# Mutating a minibinder against a Chamaesiphon peptidase A2 domain

The target was the peptidase A2 domain-containing protein from Chamaesiphon polymorphus.

Target sequence: MTLPENERTVSWNPLYPVTLAKPLGTRIGLNGRQQNIYMVVDSGSEVSLIDRELGYLLGMTLLPEEIPRTGEGVGGEIQYVNRSLDLTIDGRAFKAPVAWLISDIAPAPLLLGREVVFDLFDIKFVQAEKRIEFEWRGEGDASETAA

Starting minibinder: LFNRRPKDTLDLDDPEYIAHMQYLDILEELNERQSEMARRNPELREEVMERRDRRAEALDRSIDRLGPYNPAMARVVREQFREIVRRARRARRR

The two are predicted to dock like this:
Amino acid sequence: MTLPENERTVSWNPLYPVTLAKPLGTRIGLNGRQQNIYMVVDSGSEVSLIDRELGYLLGMTLLPEEIPRTGEGVGGEIQYVNRSLDLTIDGRAFKAPVAWLISDIAPAPLLLGREVVFDLFDIKFVQAEKRIEFEWRGEGDASETAA
Amino acid sequence: LFNRRPKDTLDLDDPEYIAHMQYLDILEELNERQSEMARRNPELREEVMERRDRRAEALDRSIDRLGPYNPAMARVVREQFREIVRRARRARRR
């Protein structure tokens, strides 16, 4: 058995700084505080994922009648609900869907997935320098203008 | 096939280390804000304490699973986690 190529260098899934802001309408944790965190850039994920505790900190609540969705990730089946967050990456603000994990998986990864994000940025992995570059490809971003 | 744990030292650039320490920062901020809310709203105190206890139990088990794979990281994460829990319990006493 001969493997044609085995990447001896582990592909580094590096963390990238993201600012998250909660949606309107909060219950507990009432502050509309931004959160500055690192997320794993994950082209294998269709949608971004945040863990349960980060969602609470952002002011999210699970409604009693809400039916969680089932998906695959984090080493198995997960349960989540869909939310929308304001994201800022490299000074570019936009709204993106996230899966808010409600499963008892702790800690869970914070994933920056393809939906919206990969439409707005070209993402360059510079492995030799152990960094990721985001290049803005979106046009007419309403939040781009400071005034 | 894989060598699951080739090292037993703390690598500060390890993404898993960074993710765990970030999660602890999230927990500490959450605990602080919930403690303030409980002081201002005594009717929420029981709910806040129950949620904190459940998180502590789940994370403590997660750290136990980390120990066989990276003992150095597990020790650092556990020490920080215990300190966060300790601070939250002191604030809860009023």

Every structure and binding effect described here was computed, not measured.

## Round 1: E29L

When it came to E29L, predicted binding stayed about where it was. Glu29, in the binder's first helix, had rested against the target's Leu57, and leucine did the same. The pose shifted, and the binder's Leu30 lost touch with Leu57. A greasier side chain apparently offered no net advantage here, and the starting design remained the incumbent.

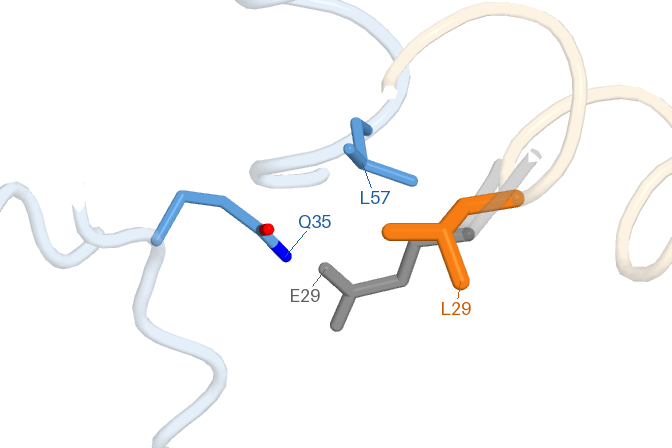
E29L near the target's Gln35 and Leu57, with the old side chain in gray, the new one in orange and target residues in blue. These views use one predicted model apiece and draw its polar contacts as dashes; the description keeps to bonds found in a majority of the models.

## Round 2: Q22L, L27Y and R33E

All told, the variant with Q22L, L27Y and R33E was predicted to bind far more weakly, and it was dropped. No reliable pose emerged. In the incumbent's first helix, Gln22 lay against the target's Ile37 and Tyr38 and hydrogen-bonded to the Tyr38 backbone, which a leucine side chain cannot do. Leu27 had no lasting contact, and the binder's Arg33 sat beside the target's own Arg33. Reversing that charge looked sensible, but its effect could not be separated from the others.

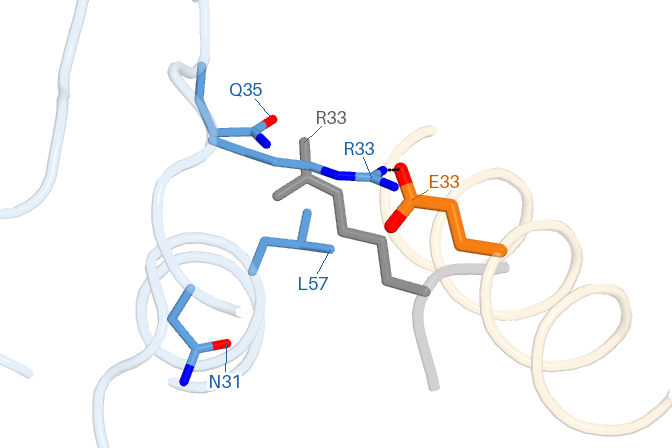
R33E beside the target's Asn31, Arg33, Gln35 and Leu57.

## Round 3: D14S, Q22L and Y23W

Following D14S, Q22L and Y23W, the modelled complex was far less stable, and the incumbent stayed. Again the binder could not be placed with confidence. Its loop residue Asp14 had made no steady contact, whereas Tyr23 had leaned on the target's Glu53 and Pro107, where tryptophan may have been too bulky. Q22L was shared with round 2, casting suspicion on the loss of glutamine's hydrogen bond without proving it responsible.

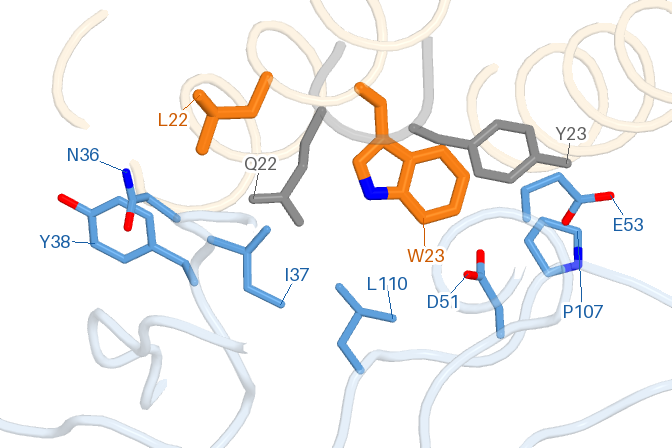
Y23W and Q22L among the target's Asn36, Ile37, Tyr38, Asp51, Glu53, Pro107 and Leu110.

## Round 4: S62H

What S62H did, basically, was boost predicted binding by a large margin, making this the new incumbent. Ser62, in the binder's second helix, had hydrogen-bonded to the backbone of the target's Ala106. Histidine instead lay against both Ala106 and Pro107, suggesting that covering this nonpolar loop with a ring was worth more than the bond. Elsewhere, the binder's Pro15 met the target's Leu15, while the binder's His20 left Pro107.

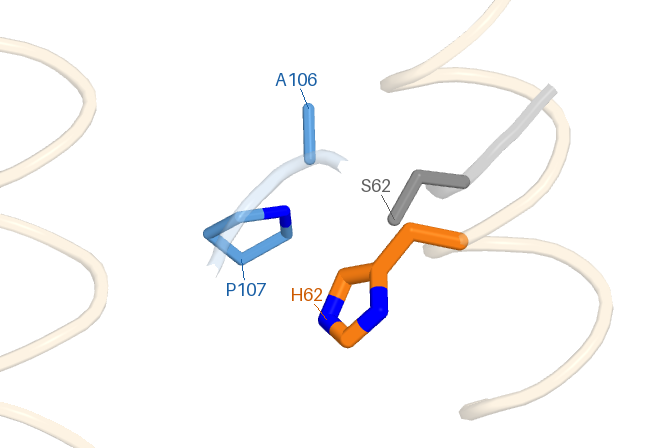
S62H next to the target's Ala106 and Pro107.

## Round 5: A19M and I26R

Following A19M and I26R, the binder was expected to hold the target more strongly, and both first-helix mutations were kept. Ala19 had only grazed the target's Leu15, and the longer methionine settled against it. Ile26 had touched the target's Glu53, Leu54 and Leu57. Arginine gave up Glu53, kept those leucines, added Leu110 and formed a salt bridge with Asp51. Its long hydrocarbon stem and charged tip suited a greasy patch bordered by an acid, though either mutation could have driven the gain.

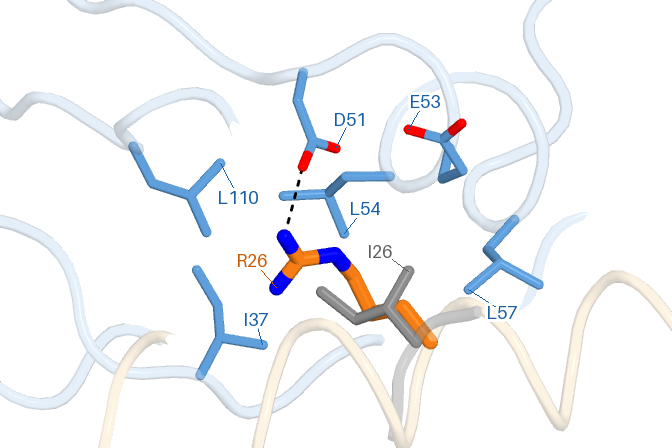
I26R among the target's Ile37, Asp51, Glu53, Leu54, Leu57 and Leu110.

## Round 6: E29D, R55N and R61H

The computed verdict on E29D, R55N and R61H was a large loss, so none was kept. Asp29 preserved the glutamate's contact with the target's Leu57 and its salt bridge to the target's Arg33. In the second helix, Asn55 hydrogen-bonded to the target's Arg52 and Glu53, where Arg55 had rested on Glu53, and His61 lost arginine's faint touch on the target's Asp104. The binder's Tyr23 also left the target's Glu53, and its Arg26 left Leu110. Removing positive charge near acidic residues may have hurt.

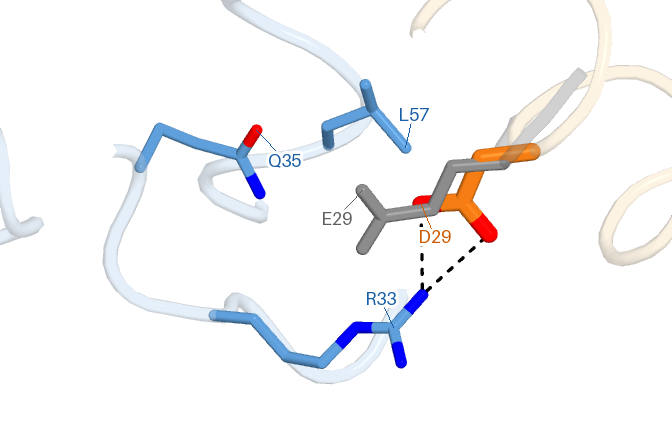
E29D near the target's Arg33, Gln35 and Leu57.

## Round 7: D13N and A58L

As for D13N and A58L, predicted binding got better, and the pair joined the incumbent. In the binder's loop, Asn13 rested on the target's Trp12, which aspartate had only brushed. In the second helix, Leu58 filled out alanine's marginal contacts with the target's Asp104 and Ala106, although the binder's Tyr23 lost Ala106. Closer packing at either site could have explained the improvement.

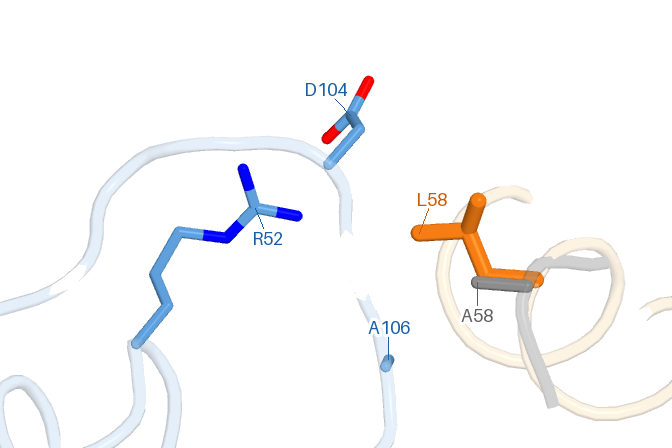
A58L with the target's Arg52, Asp104 and Ala106.

## Round 8: M21L and Q34F

Altogether, the variant with M21L and Q34F bound more weakly in the prediction and was set aside. Position 21, in the first helix, had no steady contact with either side chain. Phe34 reached the target's Leu30 and Tyr56, which glutamine had not, and the binder's Tyr23 gained a hydrogen bond to the target's Glu53. However, the binder's Arg51 came close to the target's Arg52, and repulsion may have outweighed those additions.

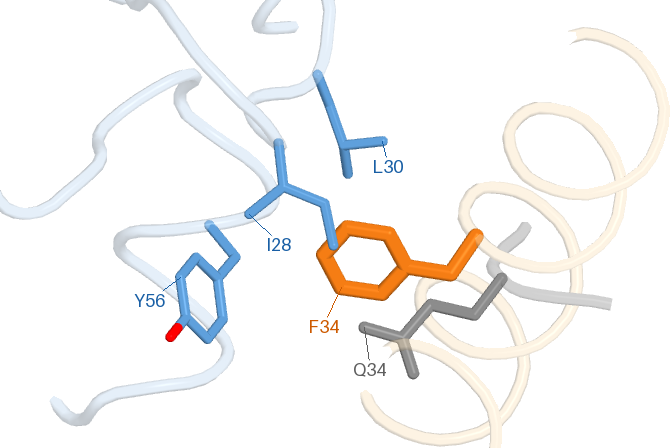
Q34F near the target's Ile28, Leu30 and Tyr56.

## Round 9: N13F and R26L

With N13F and R26L, the complex was computed to be less stable, and the incumbent stood. Phe13 lay on the target's Trp12, as asparagine had. Leu26 kept the target's Leu54 and Leu57 but lost Leu110 and the salt bridge to Asp51. Arginine's charge and reach seemed the likelier loss, in keeping with round 5, although neither round changed position 26 alone.

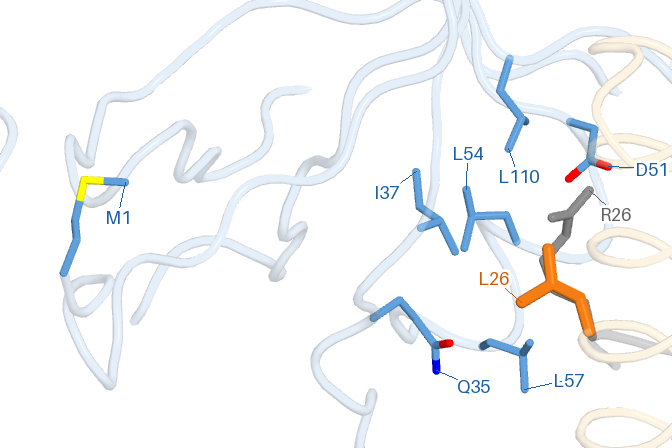
R26L among the target's Met1, Gln35, Ile37, Asp51, Leu54, Leu57 and Leu110.

## Round 10: Y23I

The effect of Y23I was to reduce predicted binding sharply, so tyrosine stayed. The binder's Tyr23 had spanned the target's Glu53 and Pro107, whereas isoleucine touched only Pro107. The binder's Leu58 also lost the target's Ala106. A short, branched side chain probably could not bridge the target's helix and loop as the tyrosine ring had.

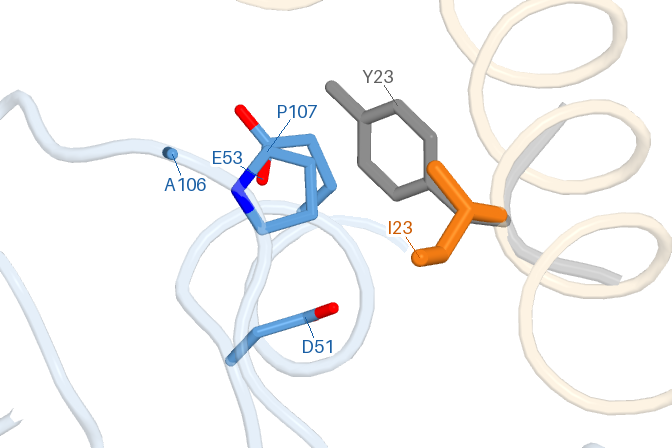
Y23I beside the target's Asp51, Glu53, Ala106 and Pro107.

## Round 11: I18M and R55Y

After I18M and R55Y, the binder was predicted to bind far more weakly, and both were discarded. In the first helix, Met18 kept isoleucine's contacts with the target's Leu15 and Tyr38 but lost Trp12. Tyr55 still touched the target's Glu53 and added Ala106, but lacked arginine's complementary charge. The pose moved, taking the binder's Met19 off the target's Leu110 and its Tyr23 off Glu53. Either mutation might have upset the fit.

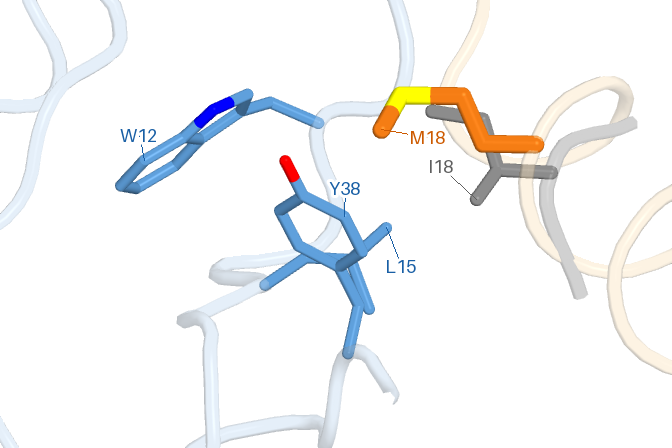
I18M with the target's Trp12, Leu15 and Tyr38.

## Round 12: L30K and R33S

For L30K and R33S, the predicted verdict was a heavy loss, leaving the incumbent in place. The variant had no dependable pose. The binder's Leu30 had nestled against the target's Glu53, Tyr56 and Leu57, a largely nonpolar setting that probably suited lysine poorly. The binder's Arg33, despite the nearby like charge, had touched the target's Leu30 and Arg33 and hydrogen-bonded to its Asn31 backbone. Serine was likely too short to substitute.

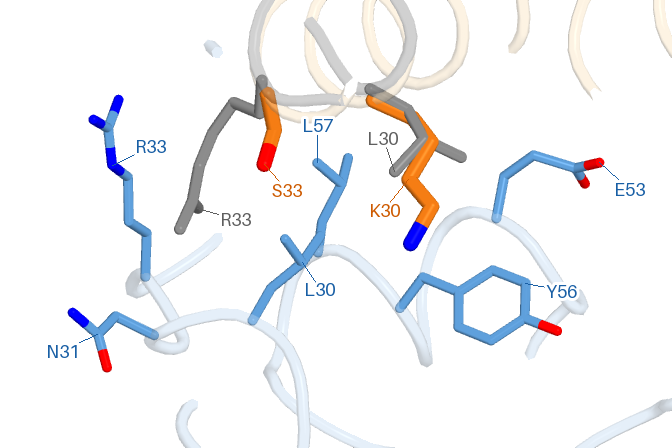
L30K and R33S, laid onto the earlier design's pose, with the target's Leu30, Asn31, Arg33, Glu53, Tyr56 and Leu57.

## Round 13: Q34F, S35V and P68E

When it came to Q34F, S35V and P68E, modelled binding improved, and all three were carried forward. None of these positions touched the target consistently, before or after. Instead the pose shifted: the binder's Tyr23 met the target's Asp51 and hydrogen-bonded to Glu53, which the binder's Leu27 now also touched. The benefit seemed indirect, perhaps from removing a helix-disrupting proline from the second helix. Q34F had also been part of round 8's loss, so its own contribution remained unclear.

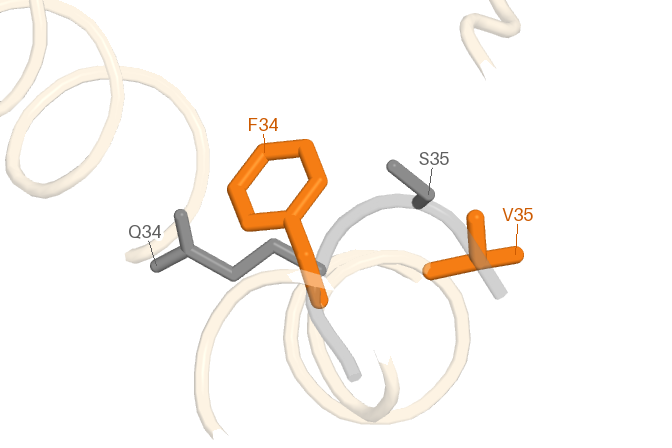
Q34F and S35V, with no target residue close enough to be drawn.

## Round 14: L58A

All told, the L58A variant was expected to bind far more weakly, and leucine was retained. The binder's Leu58 had covered the target's Asp104, Ile105 and Ala106, while alanine merely skimmed Ala106. The binder's Tyr23, Leu27 and Glu29 lost contacts too. This lone reversal of a round 7 mutation suggested that leucine's bulk against the loop helped seat the whole binder.

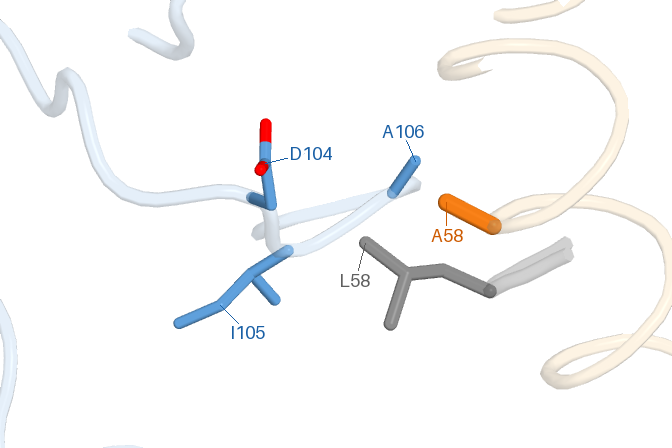
L58A opposite the target's Asp104, Ile105 and Ala106.

## Round 15: E68I

Following E68I, the predicted complex was about equally stable, and the incumbent kept its glutamate. Neither side chain engaged the target steadily. Elsewhere, the binder's Leu44 picked up the target's Leu30, while its Glu47 lost a hydrogen bond to the target's Leu62 backbone. Glutamate's charge was therefore unlikely to have explained round 13.

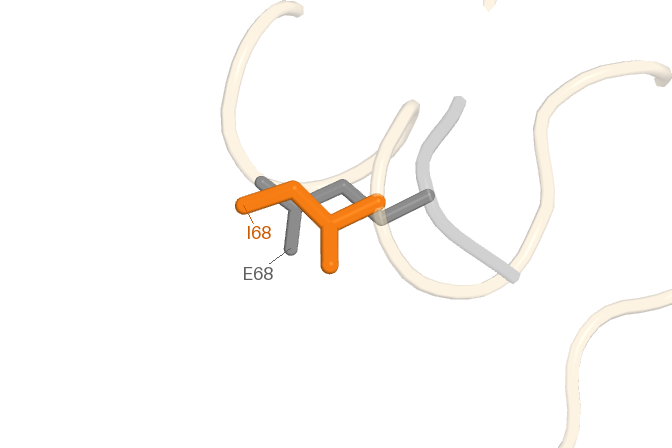
E68I, with no target residue near enough to be shown.

## Round 16: E29L and L58A

What E29L and L58A did together was cut predicted binding steeply, and neither was adopted. Leu29 kept the target's Leu57 but lost glutamate's hydrogen bond to Gln35. Ala58 only grazed the target's Asp104 and Ala106, abandoning Ile105, and the pose shifted. Since E29L had been neutral in the starting design and L58A very costly alone, the alanine was the likely cause.

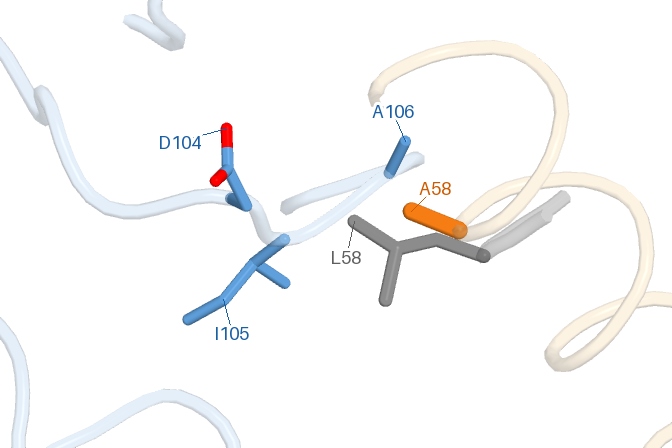
L58A facing the target's Asp104, Ile105 and Ala106.

## Round 17: R33Q and L44Y

Following R33Q and L44Y, the binder was modelled as binding more weakly, and the incumbent held. Gln33 removed the like-charge pairing with the target's Arg33 but hardly touched that residue or Leu57. In the second helix, Tyr44 kept leucine's contact with the target's Tyr56 and lost Thr61. The binder's Arg51 also traded its salt bridge with the target's Glu53 for one with Asp104. Lost packing may have cancelled any electrostatic relief.

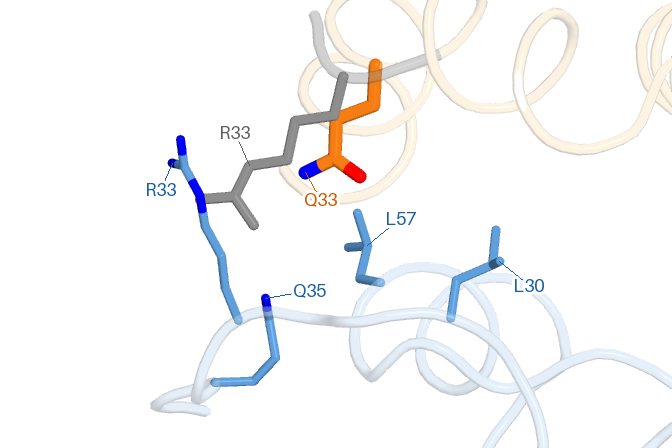
R33Q near the target's Leu30, Arg33, Gln35 and Leu57.

## The final design

The best design came from round 13 and carried D13N, A19M, I26R, Q34F, S35V, A58L, S62H and P68E. It had a confidently modelled interface and was predicted to bind far better than the start.

Final sequence: LFNRRPKDTLDLNDPEYIMHMQYLDRLEELNERFVEMARRNPELREEVMERRDRRAELLDRHIDRLGEYNPAMARVVREQFREIVRRARRARRR

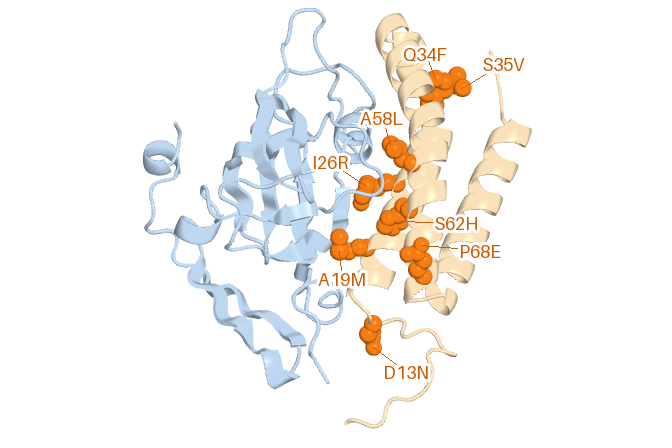
The whole final complex, with the target in pale blue, the binder in pale orange and side chains that differ from the start as orange spheres.

## What this target wants

The predictions favored substantial side chains against the target's loop from Asp104 to Pro107. The clearest evidence, from single mutations, was for leucine at binder position 58, histidine at 62 and tyrosine at 23, which also reached the target's Asp51 and Glu53.

Support for the rest came from combined mutations and contacts. The models favored arginine at binder position 26, pairing with the target's Asp51 while lying across nearby leucines, and glutamine at 22, bonding to the target's Tyr38 backbone. The binder's nonpolar Ile18 and Met19 covered the target's Leu15, and its Leu30 and Leu44 lay on Tyr56. Its Arg51, Arg54 and Arg55 formed salt bridges with the target's Glu53 and Asp104.

The predictions argued against shrinking binder positions 23, 58 or 62, and less directly against leucine at 22 or 26, lysine at 30 and removing the charge at 55. Every variant replacing the binder's Arg33 also fared worse, though always alongside other mutations. Positions 29 and 68 each tolerated a nonpolar replacement, with no predicted gain.